# Fitting an antibody to CheX

A tyrosine stands out on the first helix of CheX, a chemotaxis protein from Bacillaceae. It is the only aromatic residue in a site where that helix meets neighbouring strands and loops.

The CheX sequence is: MTTDAQKRTEAVTYLLNGTLTSIQNVIPMNLNIQKPNDLKQDPIIKFGVLIGITGDIKGKLILSAQSSVFSSIGESMYGMKLEGEMLTSFSGELGNMIAGGISTINDSNDLETNITAPTIMEGNTTIKGYEKAIQLNVEVEDKGEIEVYLLLD

The starting antibody Fv is: VH: QVQLQQSGAELAKPGASVNLSCKASGYTIEFEFMHWVKQRPGQGLEWIGYILPVLDDISYNQQFKDKATLTADKSSSTAYMQLSRLTYEDSSVYYCARRPMLFPIFDSGEYVWGTGTTVTVSS VL: DVLMTQIPLSLPVSLGDQASISCRSSQNLKPYAGEYRLEWYLQKPGQSPKLLIYKISNRASGVPDRFSGSGSGTDFTLKISRVEAEDLGVYYCFQNNISPYTFGSGTKLEIK

Backbone model:
């Protein structure tokens, strides 16, 4: 019989794989997903996209990178360099596209998980108030890394 | 390449306990489902449970909940199973089996089994 | 618990024959990430099981293309187009969708 702990583990496994799949589907560049690491300190976000998670899993999904990485992704997708408010708007749309892909995958597998609209984060923001944290790094060609954080309540 | 090396054969008396080990070489076990499977002589395979260290998840087949205790040591990349209150029905080969949490994206298709540990319970 | 019923339990063949092994689950296996976690293993005497097929139909690395898997819902099939001597042993299906995870009873592929 499936326990509550097993259901949570299945849901987290699903969410992580769905997130990485959505990133690969949305970003039209060569990506190298690196081995996961234990988080040693609370995340510090200089530029990033925060997506809330509720339902079967509660927590936050954060895509953090130098703004130049987001700009490179935007240039690949739209053929132009994005700066300032255009970059911020694109980064939010990228987060929304990734969240949408995650929601579609979760619905297909009977998960009751809701994903919020993305929030753009700028400045040195330290994230606290989570029980567990998982960090995955995604190399975007030679443009830099996206740090993917899954923070579980 | 991931390889799982299991500890050597165990001979024990009824009522005793044994500890079995499963060492992963060239790989950390943090993000691995480490499963344990029982096979009695001439019989099929039974799933015992798994440990997933990153989430501190230890899950058992209910039939083994009071028989098996699963632990892991990340620094040595070793998973352990203790079998307690041994009976003759516990005489079997026990396998560990690795399944990556981030399949298929991170590590496609690598379901690796250990070499097996034979446990013999005899008076 | 999900019961995995394997048919036949014994399958005598001549080398070069086509072989077909059936596995039926007692309930519909729910997809995980849109895919069924239904696997096929071969165990030769004195060895640990080796993965042949994962997610119903995907061949594991190094598995010859004479092995194929198919199925959906509750009915799954492993086929061997031309049996070779190295294919002899016991075949197991395994579901890793619904806890407790369960194996089929096994099918022994052996020479007539």
């Amino acid at each position: 019989m499936t326990t509550d702990a097993q259901k949570r583990t299945e849901a987290v496994t699903y969410l992580l794989n769905g997130t990485l799949t959505s990133i690969q589907n949305v970003i039209p560049m060569n990506l190298n997903i690196q081995k996961p690491n234990d988080l040693k300190q609370d995340p510090i976000i200089k530029f990033g996209v925060l997506i809330g998670i509720t339902g079967d899993i509660k927590g936050k999904l954060i895509l953090s990178a130098q703004s130049s990485v987001f700009s490179s992704i935007g240039e690949s997708m739209y053929g132009m360099k994005l700066e300032g408010e255009m970059l911020t708007s694109f980064s939010g749309e990228l987060g929304n596209m990734i969240a949408g892909g995650i929601s579609t995958i979760n619905d297909s597998n009977d998960l009751e998980t809701n994903i919020t609209a993305p929030t753009i984060m700028e400045g040195n923001t330290t994230i606290k108030g989570y029980e567990k944290a998982i960090q995955l790094n995604v190399e975007v060609e030679d443009k830099g890394e996206i740090e993917v954080y899954l923070l579980l309540d | 390449q991931v390889q799982l090396q299991q500890s050597g054969a165990e001979l024990a008396k009824p009522g005793a306990s044994v500890n079995l080990s499963c060492k992963a070489s060239g790989y950390t076990i943090e993000f691995e489902f480490m499963h344990w499977v029982k096979q009695r002589p001439g019989q099929g395979l039974e799933w015992i449970g798994y440990i997933l260290p990153v989430l501190d998840d230890i899950s058992y087949n209910q039939q083994f909940k009071d028989k098996a205790t699963l632990t892991a040591d990340k620094s040595s990349s070793t998973a352990y199973m203790q079998l307690s209150r041994l009976t003759y029905e516990d005489s079997s080969v026990y396998y560990c089996a690795r399944r990556p949490m981030l399949f298929p994206i991170f590590d496609s298709g690598e379901y690796v089994w250990g070499t097996g540990t034979t446990v013999t319970v005899s008076s | 618990d999900v019961l995995m019923t394997q048919i036949p339990l014994s399958l005598p063949v001549s080398l070069g024959d086509q072989a077909s092994i059936s596995c039926r689950s007692s309930q519909n296996l729910k997809p995980y990430a849109g895919e069924y976690r239904l696997e096929w293993y071969l165990q030769k005497p004195g060895q640990s099981p080796k993965l042949l097929i994962y997610k119903i139909s995907n061949r594991a690395s190094g598995v010859p293309d004479r092995f194929s898997g198919s199925g959906s819902g509750t009915d799954f099939t492993l086929k061997i187009s031309r049996v070779e001597a190295e294919d002899l042993g016991v075949y197991y299906c395994f579901q890793n969708n619904i806890s407790p995870y369960t194996f089929g009873s096994g099918t022994k592929l052996e020479i007539k």

Every structure and binding outcome here is computed, and none has been measured. Numbering runs sequentially along each chain, without an antibody numbering scheme. Antibody residues are marked heavy-chain or light-chain, and unmarked residues belong to CheX. Each mutant is built on the baseline, the best design so far, and compared with it.

## Heavy-chain E30->T

What happens when heavy-chain E30->T removes a charge from CDR-H1? Predicted binding is essentially unchanged. The glutamate lies against the like-charged D38, and threonine keeps that contact without the charge. Easing the repulsion brings no evident benefit here, so the baseline stays.

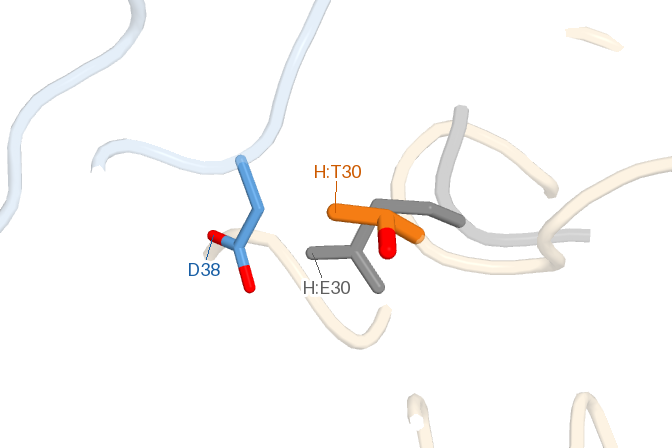
Heavy-chain E30->T near D38, with the old side chain gray, the new one orange and target residues blue. The close-ups each come from a single predicted structure, whose polar contacts are dashed; the description keeps to bonds found in a majority of the models.

## Heavy-chain F33->L

Does CDR-H1 miss its ring after heavy-chain F33->L? The prediction is about level. Phenylalanine rests on T9, whereas leucine only grazes it. The pose shifts and heavy-chain Y50 settles against T9, perhaps compensating. The mutation is not kept.

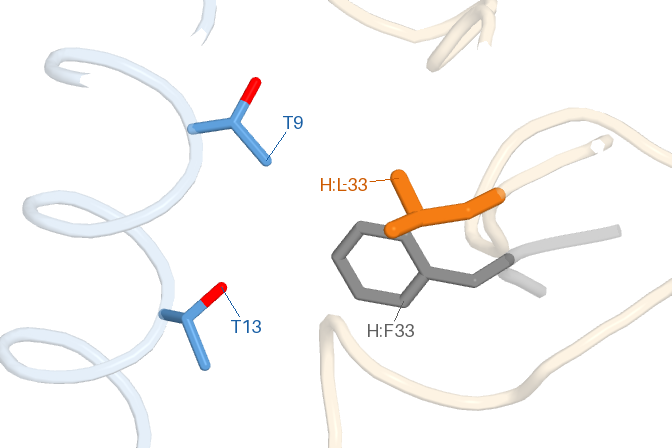
Heavy-chain F33->L with target T9 and T13.

## Heavy-chain V54->L

Is there room in CDR-H2 for heavy-chain V54->L? There is, and the result is a predicted gain. Both side chains lie against I134, but with leucine the pose shifts and a backbone hydrogen bond forms to K132. The longer hydrophobic side chain may seat the loop better against this strand. This mutant becomes the baseline.

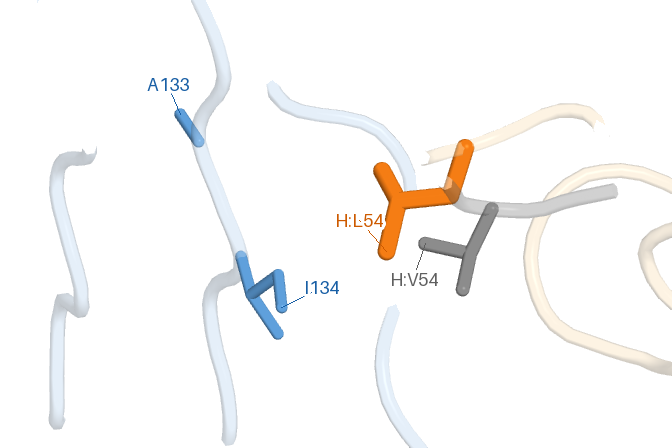
Heavy-chain V54->L with target A133 and I134.

## Heavy-chain P104->I and D107->G

How does CDR-H3 respond to heavy-chain P104->I and D107->G? Together they bring a predicted gain. Proline sits on T13; in the shifted pose, isoleucine lies against N17 and L20 and makes a backbone hydrogen bond to N17. Replacing proline frees a backbone NH, and isoleucine offers a greasy surface to L20, either of which could help.

Heavy-chain position 107 has no lasting contact before or after, though glycine could let the loop bend differently. The credit cannot be divided, and both mutations carry forward.

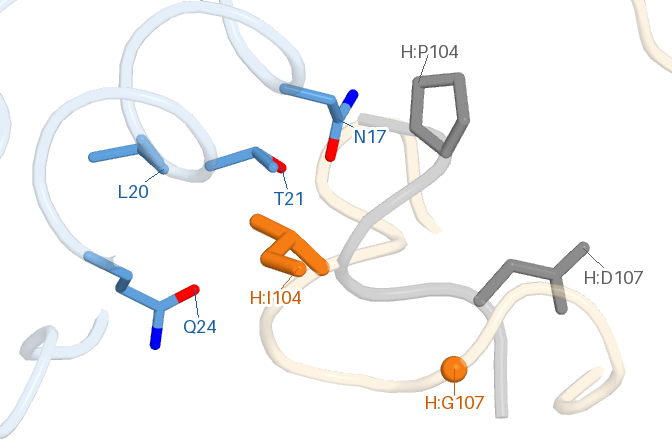
Heavy-chain P104->I and D107->G with target N17, L20, T21 and Q24, the old binder laid onto the new pose.

## Heavy-chain L55->I and F103->L, light-chain P100->I

Can hydrophobic residues be traded freely, as in heavy-chain L55->I and F103->L with light-chain P100->I? This set gives a large predicted loss. In CDR-H2, isoleucine keeps V12 and adds a backbone hydrogen bond to R8, but leaves T9. In CDR-H3, phenylalanine lies against Y14 and N17, with a backbone hydrogen bond to the latter, while leucine holds neither. The CDR-L3 mutation gives up a faint touch on M1.

The pose shifts too. Shape probably matters as well as greasiness, although no single mutation can be blamed. The baseline stands.

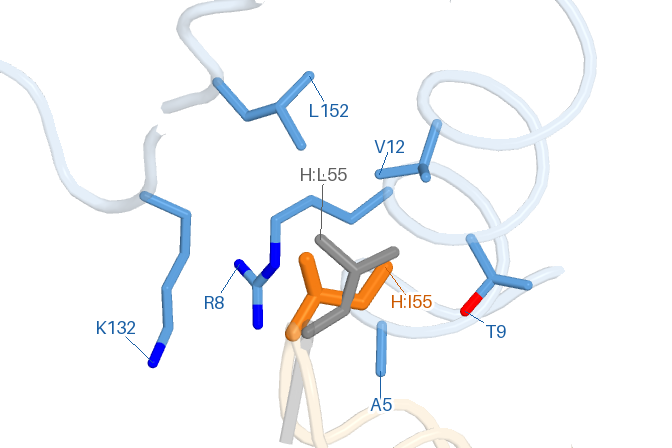
Heavy-chain L55->I among target R8, T9, V12 and K132.

## Heavy-chain Y50->W, D57->E and L102->G

What if CDR-H2 grows through heavy-chain Y50->W and D57->E while CDR-H3 shrinks through heavy-chain L102->G? The predicted loss is large. Tryptophan reaches A5 and Q6, where tyrosine only skims the helix. Glutamate forms a salt bridge with K132, giving up aspartate's contact with A5 and hydrogen bond to T9.

Glycine abandons the leucine's hydrophobic patch of L16, P36 and L136, and the pose moves. Uncovering that patch plausibly costs more than an exposed salt bridge repays. None of these mutations is kept.

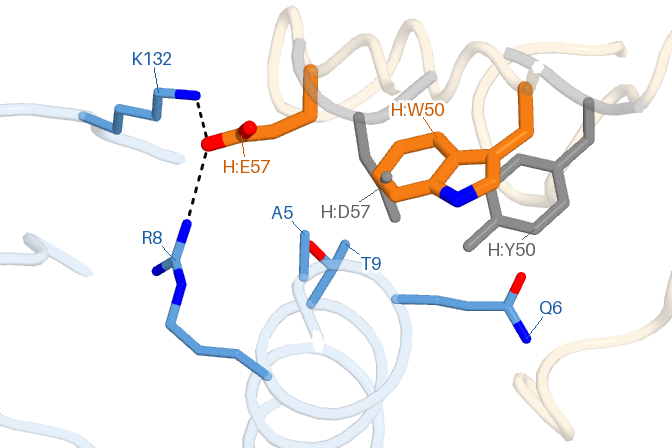
Heavy-chain D57->E and Y50->W with target A5, Q6, T9 and K132.

## Heavy-chain S59->L and F103->L, light-chain E35->I

Where do heavy-chain S59->L and F103->L lead alongside light-chain E35->I? They lead to a large predicted loss. At heavy-chain 59 in CDR-H2, leucine still touches Q6 but lacks the hydroxyl for serine's hydrogen bond. At heavy-chain 103, leucine keeps the backbone bond to N17 but loses the ring's packing against Y14 and N17. The CDR-L1 mutation ends a slight contact with Y14.

Either the hydroxyl or the ring could matter in this shifted pose, and the baseline is retained.

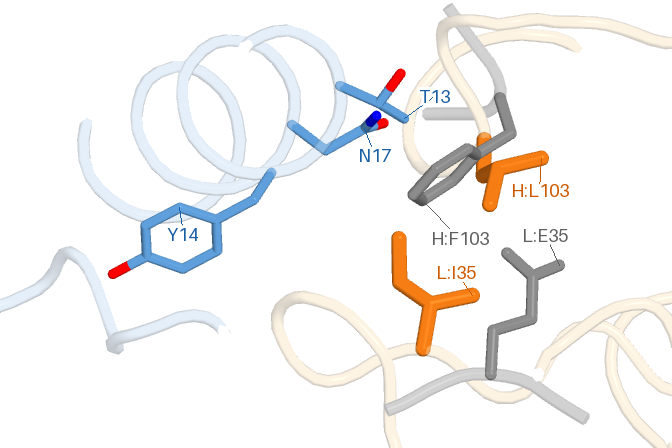
Heavy-chain F103->L and light-chain E35->I with target T13, Y14 and N17.

## Heavy-chain F33->L and L55->V

What comes of trimming two side chains with heavy-chain F33->L and L55->V? A large predicted loss follows. Leucine at heavy-chain 33 again only brushes T9. Valine makes a backbone hydrogen bond to R8 but lets go of T9 and V12.

Heavy-chain F33->L was neutral on an earlier baseline, so suspicion falls on the shorter valine, or on thinning the cover of T9 twice over. The pair is dropped.

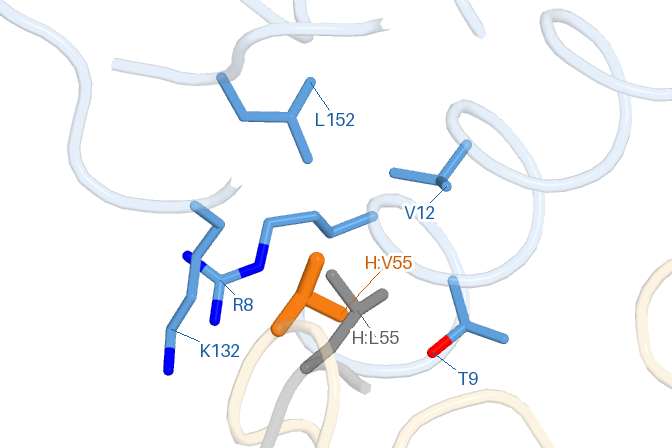
Heavy-chain L55->V with target R8, T9, V12 and K132.

## Heavy-chain E30->T and G109->E, light-chain Y32->F

How do heavy-chain E30->T and G109->E fare with light-chain Y32->F? The combination yields a predicted gain. Threonine now hydrogen-bonds to D38, replacing a like-charge encounter. Heavy-chain 109, in CDR-H3, makes no steady contact in either form.

In CDR-L1, tyrosine lies on E10 and hydrogen-bonds to the backbone of K7. Phenylalanine instead rests on both and makes a backbone hydrogen bond to E10, so losing the hydroxyl may let the ring settle differently. The threonine alone was neutral earlier, and no mutation is isolated here. All three enter the baseline.

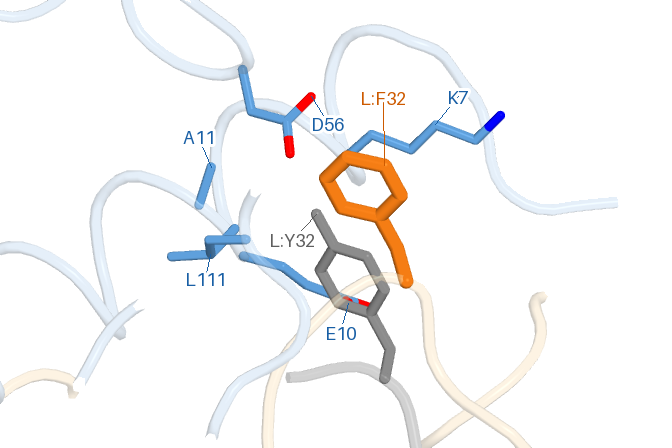
Light-chain Y32->F with target K7, E10, A11 and L111.

## Heavy-chain Y50->F and I104->F

Do phenylalanines suit CDR-H2 and CDR-H3, through heavy-chain Y50->F and I104->F? The outcome is a large predicted loss. Heavy-chain 50 loses its light touch on Q6 and T9. At heavy-chain 104, the backbone bond to N17 survives, but the ring lies against N17 instead of L20 and T21.

Neighbouring heavy-chain F103 also loses its packing on Y14 and N17, suggesting that the extra bulk disturbs the loop. Both mutations are discarded.

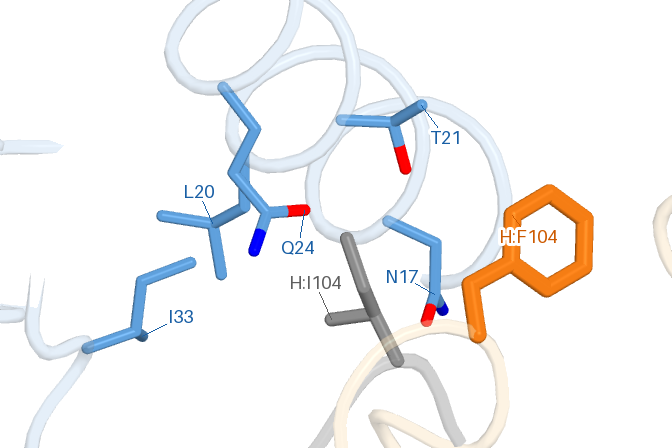
Heavy-chain I104->F with target N17, L20 and T21.

## Heavy-chain L55->R and S59->N

What does a more polar CDR-H2 achieve with heavy-chain L55->R and S59->N? It suffers a large predicted loss. Arginine leaves T9 and V12 for L152 and brings its positive charge near R8, while asparagine touches Q6 much as serine does. The pose shifts. Lost hydrophobic packing and charge repulsion are likely contributors, and the baseline holds.

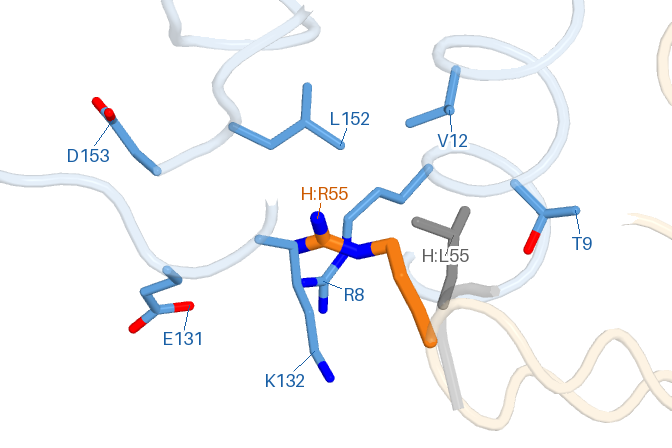
Heavy-chain L55->R with target R8, T9, V12 and L152.

## Heavy-chain F103->S and light-chain F32->Y

What follows when heavy-chain F103->S and light-chain F32->Y each introduce a hydroxyl? The model returns a large predicted loss. Serine preserves the backbone bond to N17 but loses the packing on Y14 and N17. The restored tyrosine touches E10 and Y14, without phenylalanine's K7 contact or backbone bond to E10.

Each mutant lacking heavy-chain F103 has fared badly, which points to that ring, though always with other mutations present. The baseline remains.

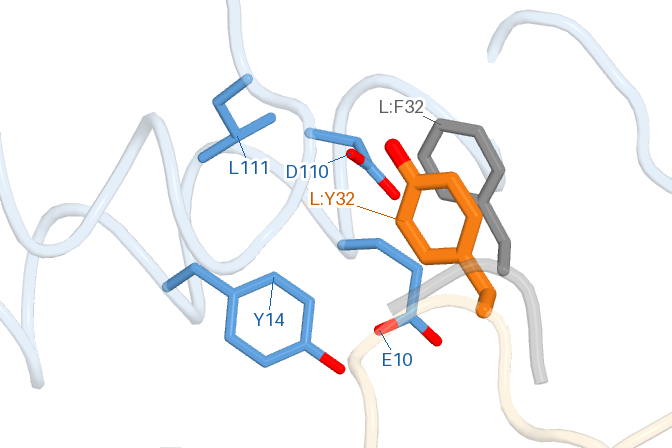
Light-chain F32->Y with target E10, Y14, D110 and L111, the old binder laid onto the new pose.

## Heavy-chain Y50->V, light-chain F32->Y and Y101->L

How much do heavy-chain Y50->V and light-chain F32->Y and Y101->L matter? They add up to a predicted loss. Valine in CDR-H2 and leucine in CDR-L3 give up glancing contacts around Q6, and the CDR-L1 tyrosine scarcely reaches E10. Light-chain S99 also loses backbone hydrogen bonds to M1 and T2. The hold on the start of the helix seems to loosen, and the mutant is set aside.

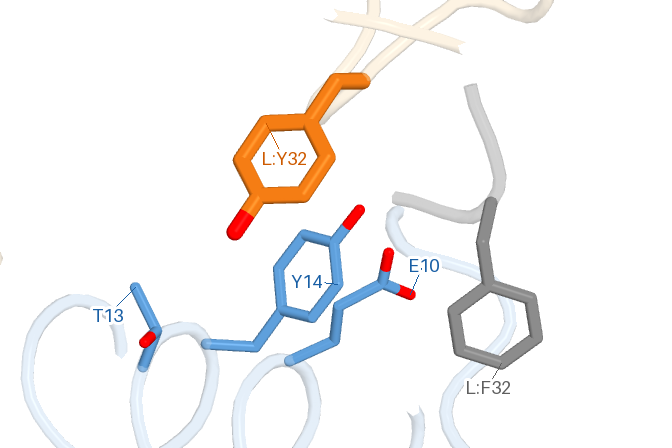
Light-chain F32->Y with target E10, T13 and Y14, the old binder laid onto the new pose.

## Light-chain I56->A

What does light-chain I56->A do in CDR-L2? It produces a predicted loss. Neither side chain has a steady contact with CheX, so direct contacts do not explain it. The salt bridge from light-chain K30 to D110 disappears, and the isoleucine may help support CDR-L1. It stays in the baseline.

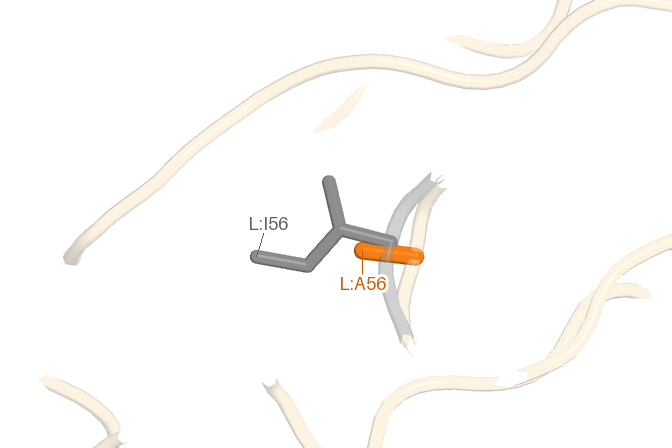
Light-chain I56->A, the old binder laid onto the new pose, with no target residue close enough to draw.

## Heavy-chain I104->D

Can CDR-H3 take a charge through heavy-chain I104->D? The answer is a predicted loss, and the mutation is dropped. Aspartate keeps the backbone bond to N17 and lies against that residue, but leaves L20 and T21, just as phenylalanine does. The backbone bond therefore seems insufficient without an aliphatic side chain that fits this stretch of helix.

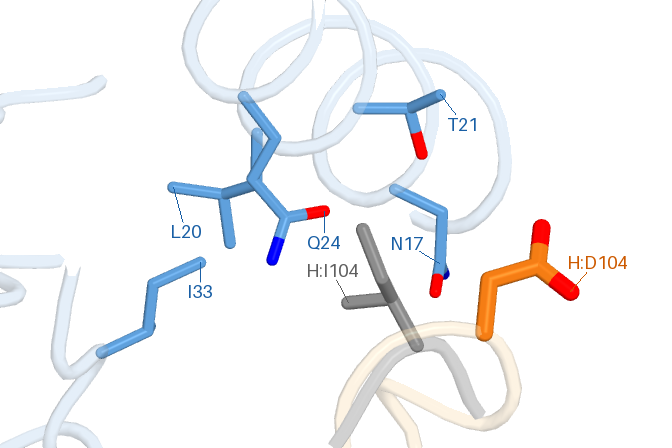
Heavy-chain I104->D with target N17, L20 and T21.

## What CheX asks of a binder

The best design combines heavy-chain E30->T, V54->L, P104->I, D107->G and G109->E with light-chain Y32->F. It shows a large predicted gain over the start, and its interface is modelled with confidence.

Its sequence is: VH: QVQLQQSGAELAKPGASVNLSCKASGYTITFEFMHWVKQRPGQGLEWIGYILPLLDDISYNQQFKDKATLTADKSSSTAYMQLSRLTYEDSSVYYCARRPMLFIIFGSEEYVWGTGTTVTVSS VL: DVLMTQIPLSLPVSLGDQASISCRSSQNLKPFAGEYRLEWYLQKPGQSPKLLIYKISNRASGVPDRFSGSGSGTDFTLKISRVEAEDLGVYYCFQNNISPYTFGSGTKLEIK

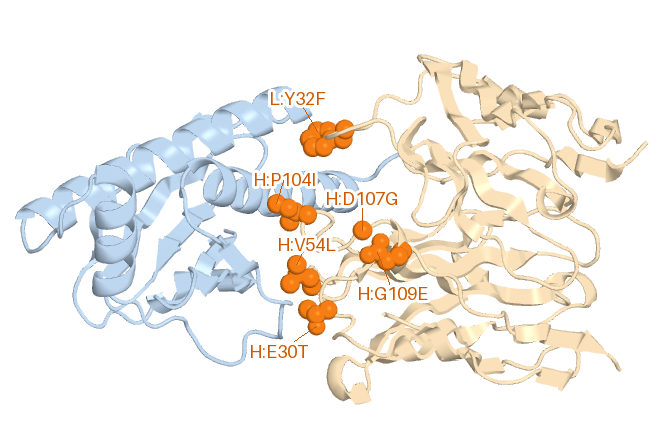
The final complex, with the target pale blue, the binder pale orange and side chains that differ from the start as orange spheres.

The predictions favor well-fitted hydrophobic side chains along the first helix and the strands beside it. In CDR-H3, that means heavy-chain L102 on L16 and P36, the ring of heavy-chain F103 against Y14, and heavy-chain I104 on L20 and T21, with backbone hydrogen bonds to N17. In CDR-H2, it means heavy-chain L54 on I134 and heavy-chain L55 on T9 and V12. Light-chain F32 covers K7 and E10.

Polar partners complete the modelled interface: heavy-chain T30 for D38, heavy-chain D57 for T9, light-chain S99 for the N-terminus, and positive light-chain R37 and K30 for E10 and D110.

Many of these preferences are inferred from combined mutations, with the cleanest evidence at heavy-chain 54 and 104 and light-chain 56. The predictions argue against shrinking heavy-chain 102 or 103, putting an acid or a ring at heavy-chain 104, swapping heavy-chain L55 for a beta-branched or positive residue, and trimming light-chain I56 merely because it lies off the interface.